# Refining a minibinder against a VapC toxin

The target is a VapC family toxin from a type II toxin-antitoxin system of Tetrasphaera, possibly a single domain of the protein. Its binding site combines a helical surface with neighboring loops and mixes nonpolar, aromatic and charged side chains.

Target sequence: MIVDTSALIAILLDESEGAKFSRLIEGDPAPKVSAGTYLETGIVFDARSGGLPGDLDTVLIDHGVSVVAMTAGHAALARAAYGWFGKGTGHPGRLNFGDCLSCALAIDASEPLLFTGEDFRHTDVRDARVEARPG

Starting binder, 79 residues: MSVDGYTPEERAAFAAKLREGREELLRLIAAAKASGGASPDQREIIRVLFEYYLRQLARLPDSGVDSSEVTRLAEEFLA

Backbone model:
């Protein structure tokens, strides 16, 4: 499965779905996160935690999550996904810049995405919360 | 409107977006051919955009969008 910023933040801040997401990731044989998503998550978490870095990297190590480099193909997919589902495009989808990075990796890998919130609603993204078997 | 369906207005907007994507692909392929081919990165971008176009086309099976020309040209270019 591919892991979005929203799922990682839920784990890091111990939000209501965090424990469920942790179990879903642990049950996956090869969980992945885009390098762009890693950067975004780090920035968001560092800002909320008051600048105490390190917990993101620990969560990734403990869950066996691989950080995947962004290719030209991933960038093109992210740009196209924004054109179809992006915030302010007239489509009911609400993808922002960061969402498109997670979406692109999920499409390229043909894997479901683990996320929370409404941003991916009405998009073509496969939902890991429905497709994954809890571990 | 249901989560799994589109209104007539949404279907029309979707079909219009498919036509825009088709025309963009046709222009990209033509530009690549005119410049003597494409770099590996440019070929990857064209392949990915073509595959994503087909993915979106499949979500609107009664779209009325003729994709036969772009499909033929993309497959020939990427062969």
């Amino acid at each position: 499965m591919i892991v979005d910023t929203s799922a990682l933040i839920a784990i890091l801040l111990d939000e209501s779905e965090g424990a469920k997401f942790s179990r879903l990731i642990e049950g996956d044989p090869a969980p992945k996160v885009s390098a762009g998503t890693y950067l975004e998550t780090g920035i968001v978490f560092d800002a909320r935690s008051g600048g105490l870095p390190g917990d993101l990297d620990t969560v990734l190590i403990d869950h066996g999550v691989s950080v995947v480099a962004m290719t030209a193909g991933h960038a093109a997919l992210a740009r196209a996904a924004y054109g179809w589902f992006g915030k302010g495009t007239g489509h009911p989808g609400r993808l922002n810049f960061g969402d498109c990075l997670s979406c692109a990796l999920a499409i390229d890998a043909s894997e479901p995405l683990l996320f929370t919130g409404e941003d991916f609603r009405h998009t073509d993204v496969r939902d890991a919360r429905v497709e994954a078997r809890p571990g | 409107m249901s989560v799994d369906g589109y209104t007539p207005e949404e279907r029309a907007a979707f079909a219009a977006k498919l036509r825009e994507g088709r025309e963009e692909l046709l222009r990209l392929i033509a530009a690549a051919k005119a410049s003597g081919g494409a770099s590996p990165d440019q070929r990857e971008i064209i392949r990915v955009l073509f595959e994503y176009y087909l993915r979106q086309l499949a979500r609107l099976p009664d779209s009325g969008v003729d994709s036969s020309e772009v499909t033929r040209l993309a497959e020939e270019f990427l062969a």

At the start, the binder's first helix leaned on target W84, while its second ran from target A72 past L77 and A80 to I107 and D124. Each trial changed binder residues in the baseline, the best design so far, and was compared with it. All structures and binding effects here are computational estimates that only experiments could confirm.

## Trial 1: K17R/E44H

Binder K17, in the first helix, touched target W84 and hydrogen-bonded to the G83 backbone. E44, in the second, bonded to the target's G73 backbone. The changes were predicted to be neutral, so the baseline stayed. Arginine reproduced the lysine's contacts, whereas histidine only grazed G73. Binder Y6 also reached target H91 and P92, perhaps offsetting that lost bond.

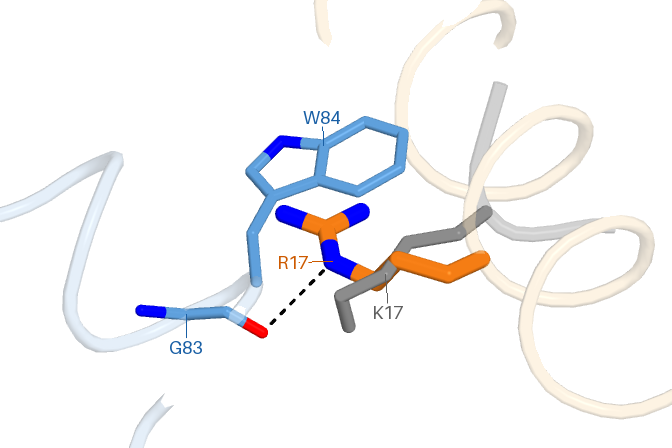
K17R beside target G83 and W84, with the old side chain gray, the new one orange and target residues blue. These views use one predicted model apiece and draw its polar contacts as dashes; only those that persist from model to model count as bonds in the text.

## Trial 2: A13E/Y52R

Binder A13 had no steady contact, but Y52, in the second helix, lay against target L77, A80, A81, W84 and I107. Computed binding went down, and the variant could not be placed reliably. Putting a charge into that nonpolar patch was a plausible cause, though A13E may have contributed.

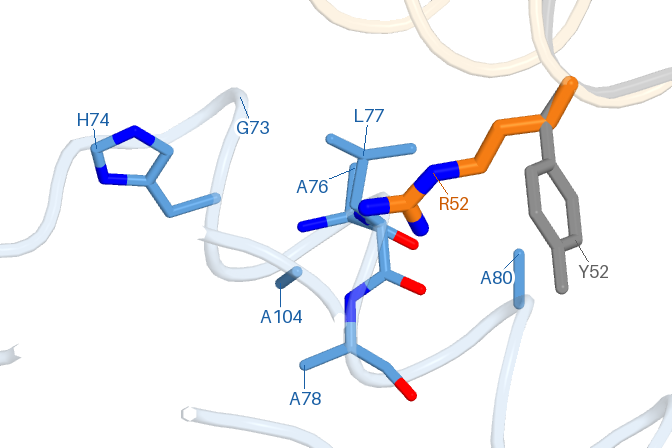
Y52R laid onto the earlier design's pose, near target A76, L77 and A80.

## Trial 3: K17H/Y52L

These changes replaced the binder lysine at target G83 and W84 and the tyrosine in the nonpolar patch. They were predicted to destabilize the complex, and the binding geometry was uncertain. Leucine may have been too small to stand in for the ring, or histidine too short to reach the backbone.

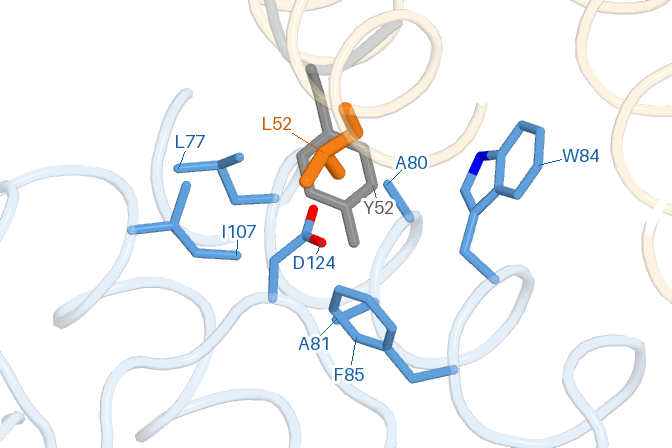
Y52L among target L77, A80, A81, W84 and I107.

## Trial 4: D41W/E44K

Early in the binder's second helix, D41 touched target A72 and E44 bonded to G73. The result was a predicted loss. Without a dependable arrangement of the chains, the effects of added bulk and reversed charge remained unexplained.

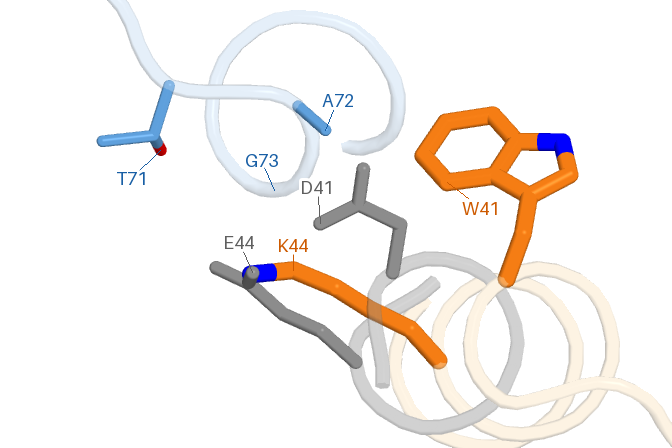
D41W and E44K near target T71, A72 and G73.

## Trial 5: F14Y/L18A

Binder F14 and L18, one turn apart in the first helix, both rested on target W84. The pair was predicted to boost binding greatly and entered the baseline. Y14 kept W84 and added F85 and P92, while A18 only brushed W84. Binder E10 reached target P92, and Y6 bonded to the H122 backbone. Trimming the leucine may have let the helix settle toward these loops, although neither change was tested alone.

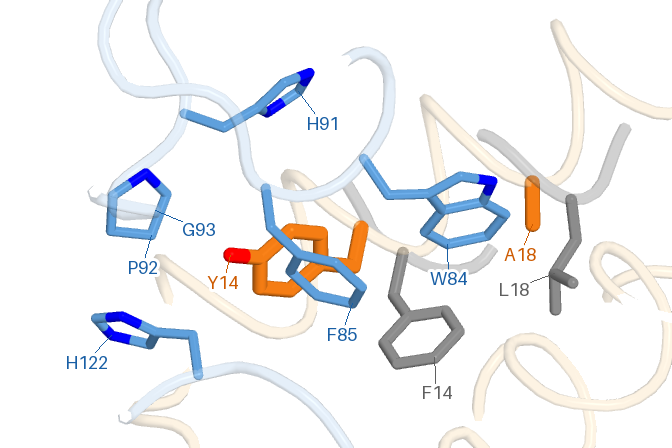
F14Y and L18A with target W84, F85, P92 and H122.

## Trial 6: E44Q/R55Q

Binder E44 now scarcely met target G73, whereas R55, in the second helix, lay against I107 and formed a salt bridge with D124. Replacing both was predicted to be deleterious. Q44 had no steady partner, and Q55 hardly reached either of the arginine's. The missing salt bridge was the likeliest cost, since glutamine is shorter and uncharged.

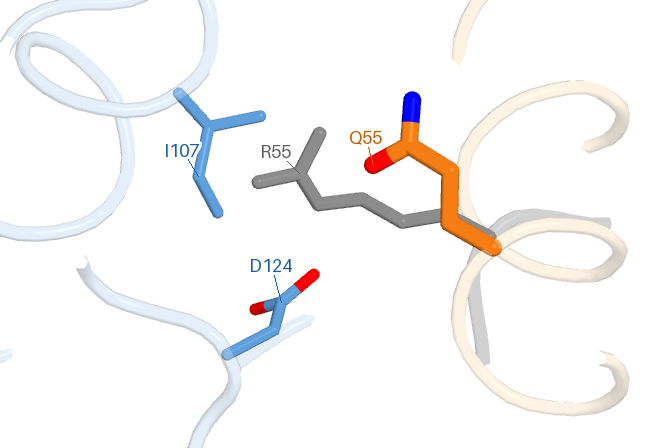
R55Q beside target I107 and D124.

## Trial 7: Y6W/K17R/G21Q

Y6, in the binder's opening loop, touched target H122 and bonded to its backbone. K17 rested on G83 and W84, and G21 had no steady contact. Computed binding went up, and all three changes were carried forward.

W6 stayed against H122 without the hydrogen bond. R17 bonded to the target's W84 backbone and to both the backbone and side chain of T89, while Q21 added packing on W84. Arginine's branched tip suits a cluster of oxygen atoms, but K17R had also been part of the neutral trial 1, so any benefit probably depended on its surroundings.

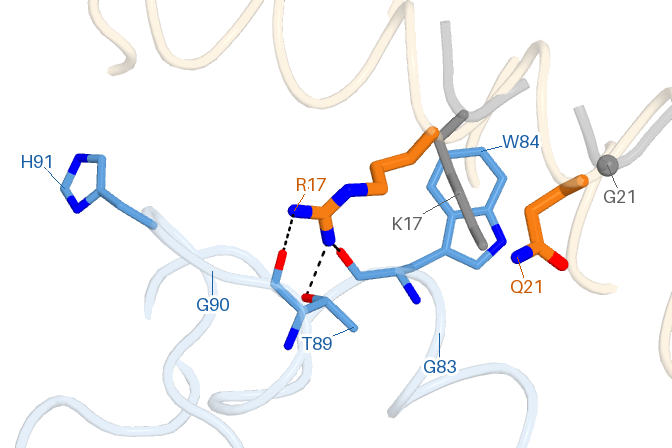
K17R and G21Q near target G83, W84 and T89.

## Trial 8: M1I/V48F/Q56M

Binder M1 touched target F115, R121 and T123 and made backbone hydrogen bonds with T123 and V125. In the second helix, V48 contacted target A76 and L77, while Q56 touched W84 and F85 and bonded to D124. A large loss was predicted, with no trustworthy placement of the binder. Phenylalanine might have crowded the target helix, and methionine could not replace the glutamine's hydrogen bond, but the cause stayed unresolved.

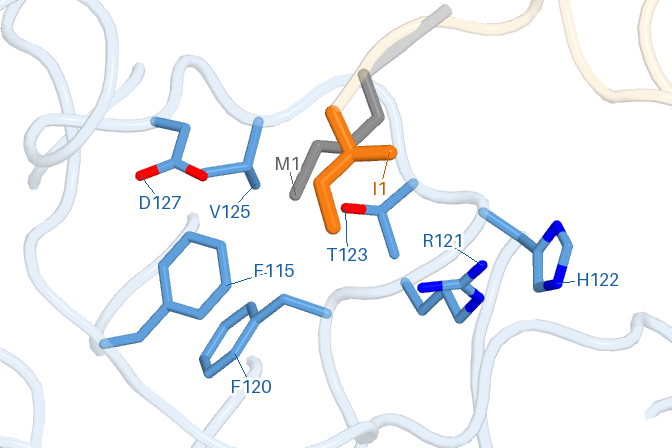
M1I near target F115, R121, T123 and V125.

## Trial 9: E10Q/Y52F

Binder E10, in the first helix, touched target P92 and hydrogen-bonded to H122. Y52 covered L77, A80, A81, W84 and F85. The changes were predicted to diminish binding sharply. F52 kept all those contacts and added I107, but Q10 lost the bond, and binder W6 and Y14 also left H122. This suggested trouble at the target's loops, without excluding a role for the tyrosine hydroxyl.

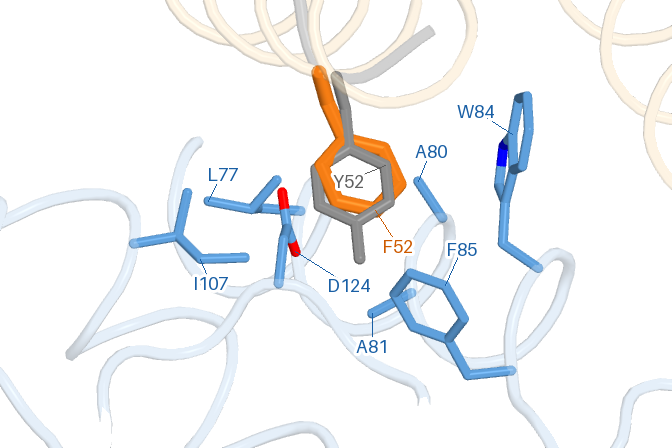
Y52F among target L77, A80, A81, W84, F85 and I107.

## Trial 10: Y14A/E44N

Binder Y14 contacted target F85, P92 and H122, while E44 only skimmed G73. Together the changes were predicted to destabilize the complex. N44 remained marginal, and A14 merely grazed W84. Removing the ring probably left a gap that a methyl group could not fill.

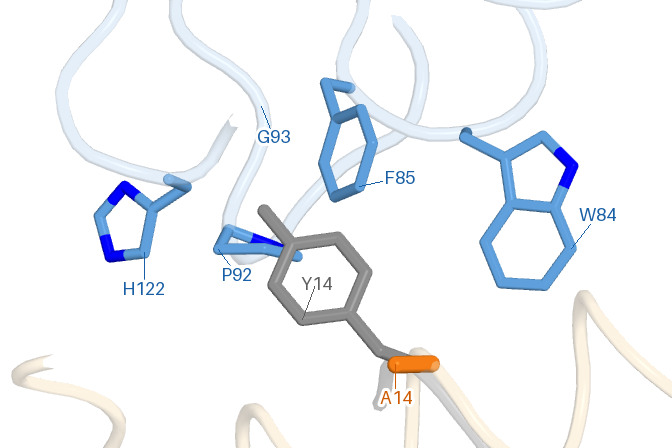
Y14A with target W84, F85, P92 and H122.

## Trial 11: E10H/Y53W/R59K

Binder E10 bonded to target H122, and Y53 touched W84. R59, late in the second helix, lay against T123 and D124 and bonded to the H122 and T123 backbone. Computed binding fell steeply. H10 kept only P92, W53 hardly met W84, and K59 traded the backbone bonds for a salt bridge with D124. Charge pairing apparently did not compensate for a looser hold on the H122 loop.

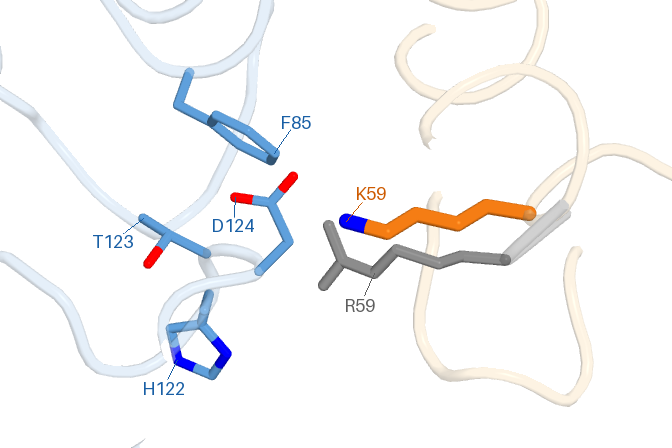
R59K near target H122, T123 and D124.

## Trial 12: Y14F/Q56M

Binder Y14 touched target F85, P92 and H122, and Q56 combined packing on W84 and F85 with a hydrogen bond to D124. This pair was predicted to be strongly deleterious. F14 contacted W84 and F85 instead of reaching P92 and H122. M56 retained its neighbors but lost the bond, which may have left the target's carboxylate poorly satisfied beside a nonpolar side chain.

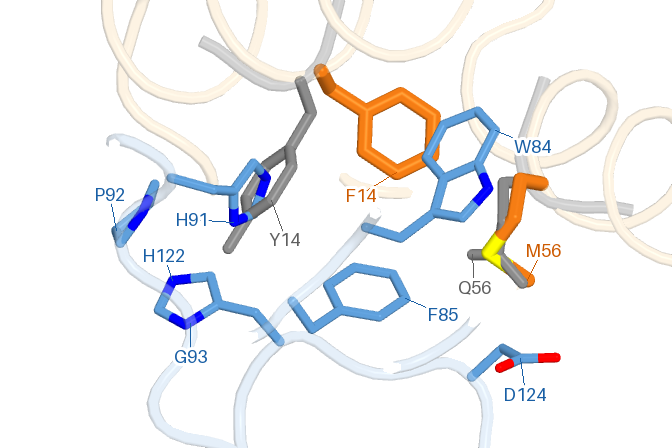
Y14F and Q56M with target W84, F85 and D124.

## Trial 13: M1I/A18Q

Binder M1 held the target's T123 and V125 backbone and touched F115 and R121, while A18 sat against W84. The outcome was a large predicted loss. I1 retained only R121, Q18 had no steady contact, and binder R17 lost its bond to the W84 backbone. Branched isoleucine may have disturbed the backbone pairing, or the longer glutamine may have displaced the first helix.

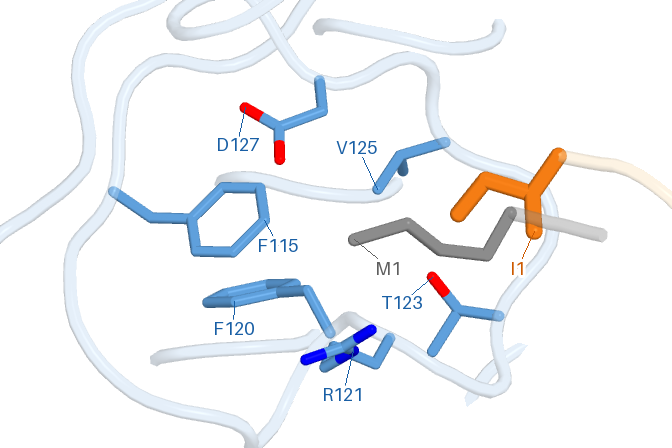
M1I beside target F115, R121, T123 and V125.

## Trial 14: E44D/Q56M

Binder E44 lay at the fringe near target G73, and Q56 linked W84 and F85 with D124. The changes were predicted to diminish binding. The binder shifted, with D44 bonding to target T71 and the G73 backbone, and M56 touching only W84. New bonds at the edge apparently could not make up for contacts lost at the center and loops.

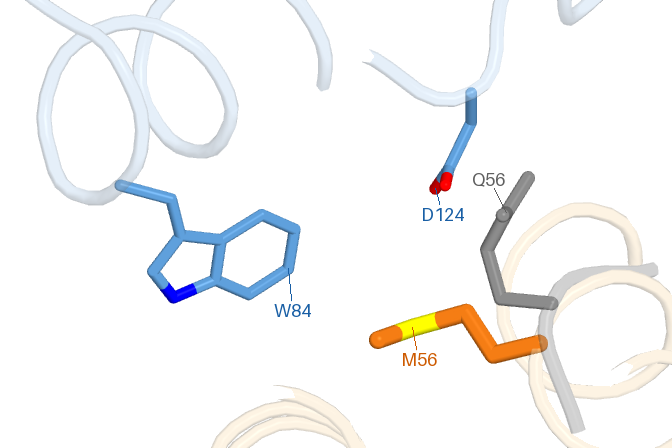
Q56M near target W84 and D124, with the old binder laid onto the new pose.

## Trial 15: E44K/R55M/L57H

In the binder's second helix, E44 and L57 only brushed target G73 and W84, respectively, while R55 paired with D124. Computed binding dropped a long way, and the geometry was left in doubt. Methionine preserved much of arginine's length without its charge, so the salt bridge was again a suspect.

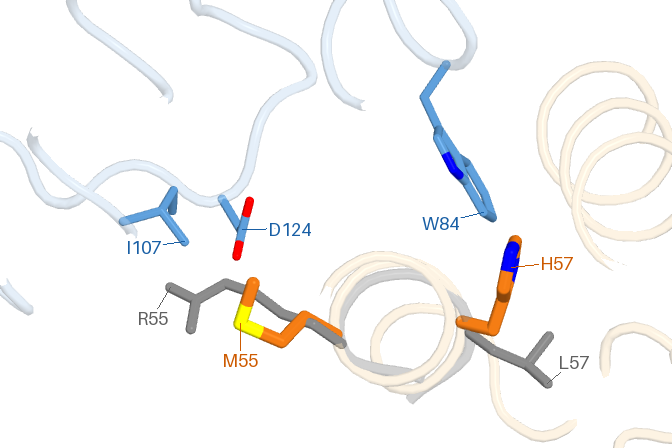
R55M and L57H laid onto the earlier design's pose, with target W84, I107 and D124.

## Trial 16: I45M/R55M/R59S

Binder I45 touched target A76, and R55 and R59 both contacted D124, with R59 also bonding to the adjacent backbone. The trio was predicted to destabilize the complex severely. No convincing bound arrangement emerged, plausibly because both positive charges facing the aspartate were gone.

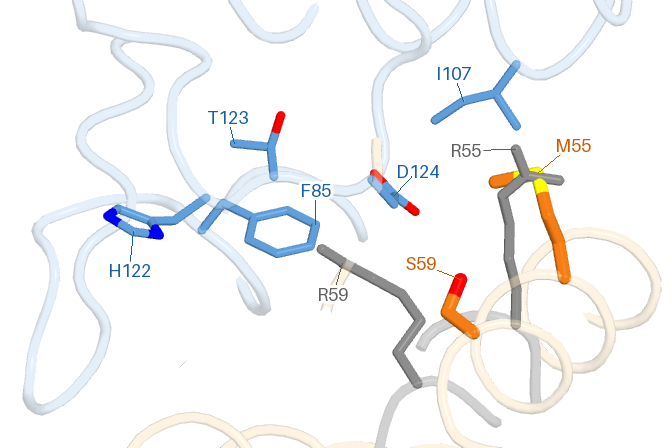
R55M and R59S near target I107, H122, T123 and D124.

## Trial 17: E10H/R17N/L57W

Binder E10 bonded to target H122, R17 bonded to W84 and T89, and L57 made slight contact with W84. A heavy loss was predicted, and the binder's position was uncertain. Asparagine probably lacked arginine's reach, though either accompanying change could also have mattered.

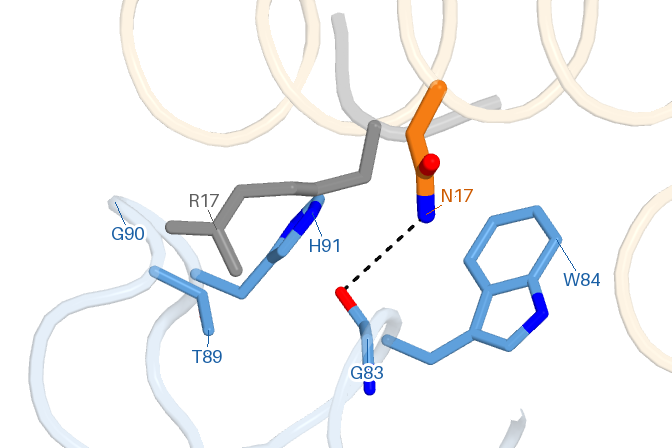
R17N near target G83, W84 and T89.

## Trial 18: V48A/R55H

Binder V48 rested on target A76 and L77, and R55 touched I107 and paired with D124. The changes were predicted to be highly deleterious. A48 contacted G73 and L77. H55 kept both neighbors but formed no salt bridge, and binder W6 and E10 lost their hold on target H122. A mostly neutral histidine seemed a poor substitute for arginine, and the smaller alanine may have added to the cost.

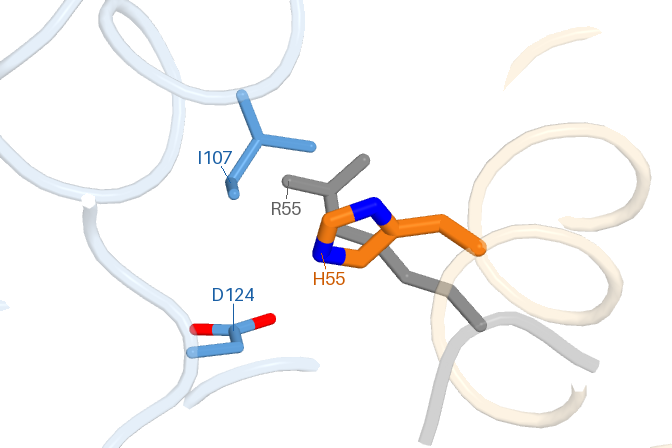
R55H beside target I107 and D124.

## Trial 19: E10T/Y14F

Binder E10 touched target P92 and bonded to H122, while Y14 contacted F85, P92 and H122. The pair was predicted to be beneficial and became the baseline. T10 bonded to H91 and packed against both histidines, and F14 lay on W84 and F85. Binder A13 also reached target H91, Q21 bonded to the G83 backbone, and M1 added a backbone bond with D124.

Compact threonine may have fitted the histidines better than the longer residues tried there. Y14F had been part of a predicted loss in trial 12, so the contrast pointed to its partner changes.

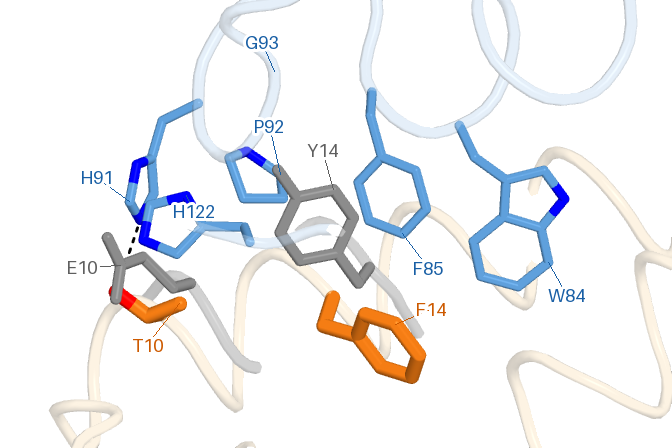
E10T and Y14F with target W84, F85, H91 and H122.

## The final design and what the target favors

The best design came from trial 19. It carried Y6W/E10T/K17R/L18A/G21Q, with position 14 back at phenylalanine. Its interface was modelled with confidence, and its predicted binding was far stronger than at the start.

Final sequence: MSVDGWTPETRAAFAARAREQREELLRLIAAAKASGGASPDQREIIRVLFEYYLRQLARLPDSGVDSSEVTRLAEEFLA

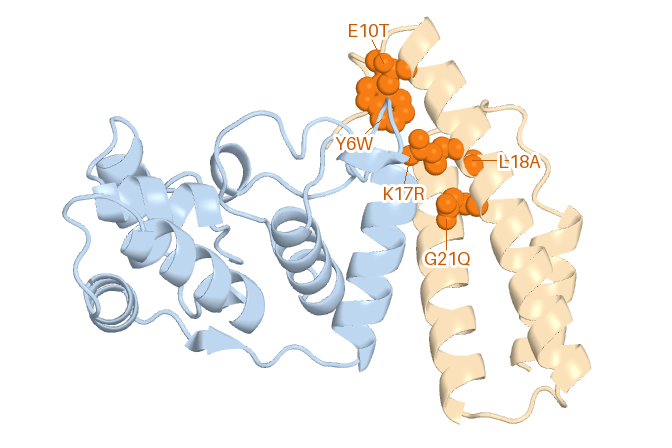
The whole final complex, with the target pale blue, the binder pale orange and side chains that differ from the start as orange spheres.

Because changes came in groups, the preferences at individual positions are inferences. Around target W84 and F85, the predictions favor aromatic rings at binder positions 14 and 52, a small alanine at 18 and glutamine at 21. Binder V48 and L49 extend the nonpolar contact over target A76, L77 and A80.

Around target D124, they favor R55 for its salt bridge, Q56 for its hydrogen bond and R59 for reaching the neighboring backbone. Along the target's loops, they favor binder R17 at T89, T10 against H91 and H122, W6 on H122, and M1 paired with the backbone from T123 to V125.

The predictions argue against removing the ring at binder position 14 or 52, shortening R17 or R59, neutralizing R55, or replacing Q56 with methionine. Every variant that altered M1, V48 or Y52 also lowered computed binding, and none that altered the peripheral E44 raised it. Overall, they favor close packing around the target's W84, flanked by polar side chains that reach D124 and the surrounding loops.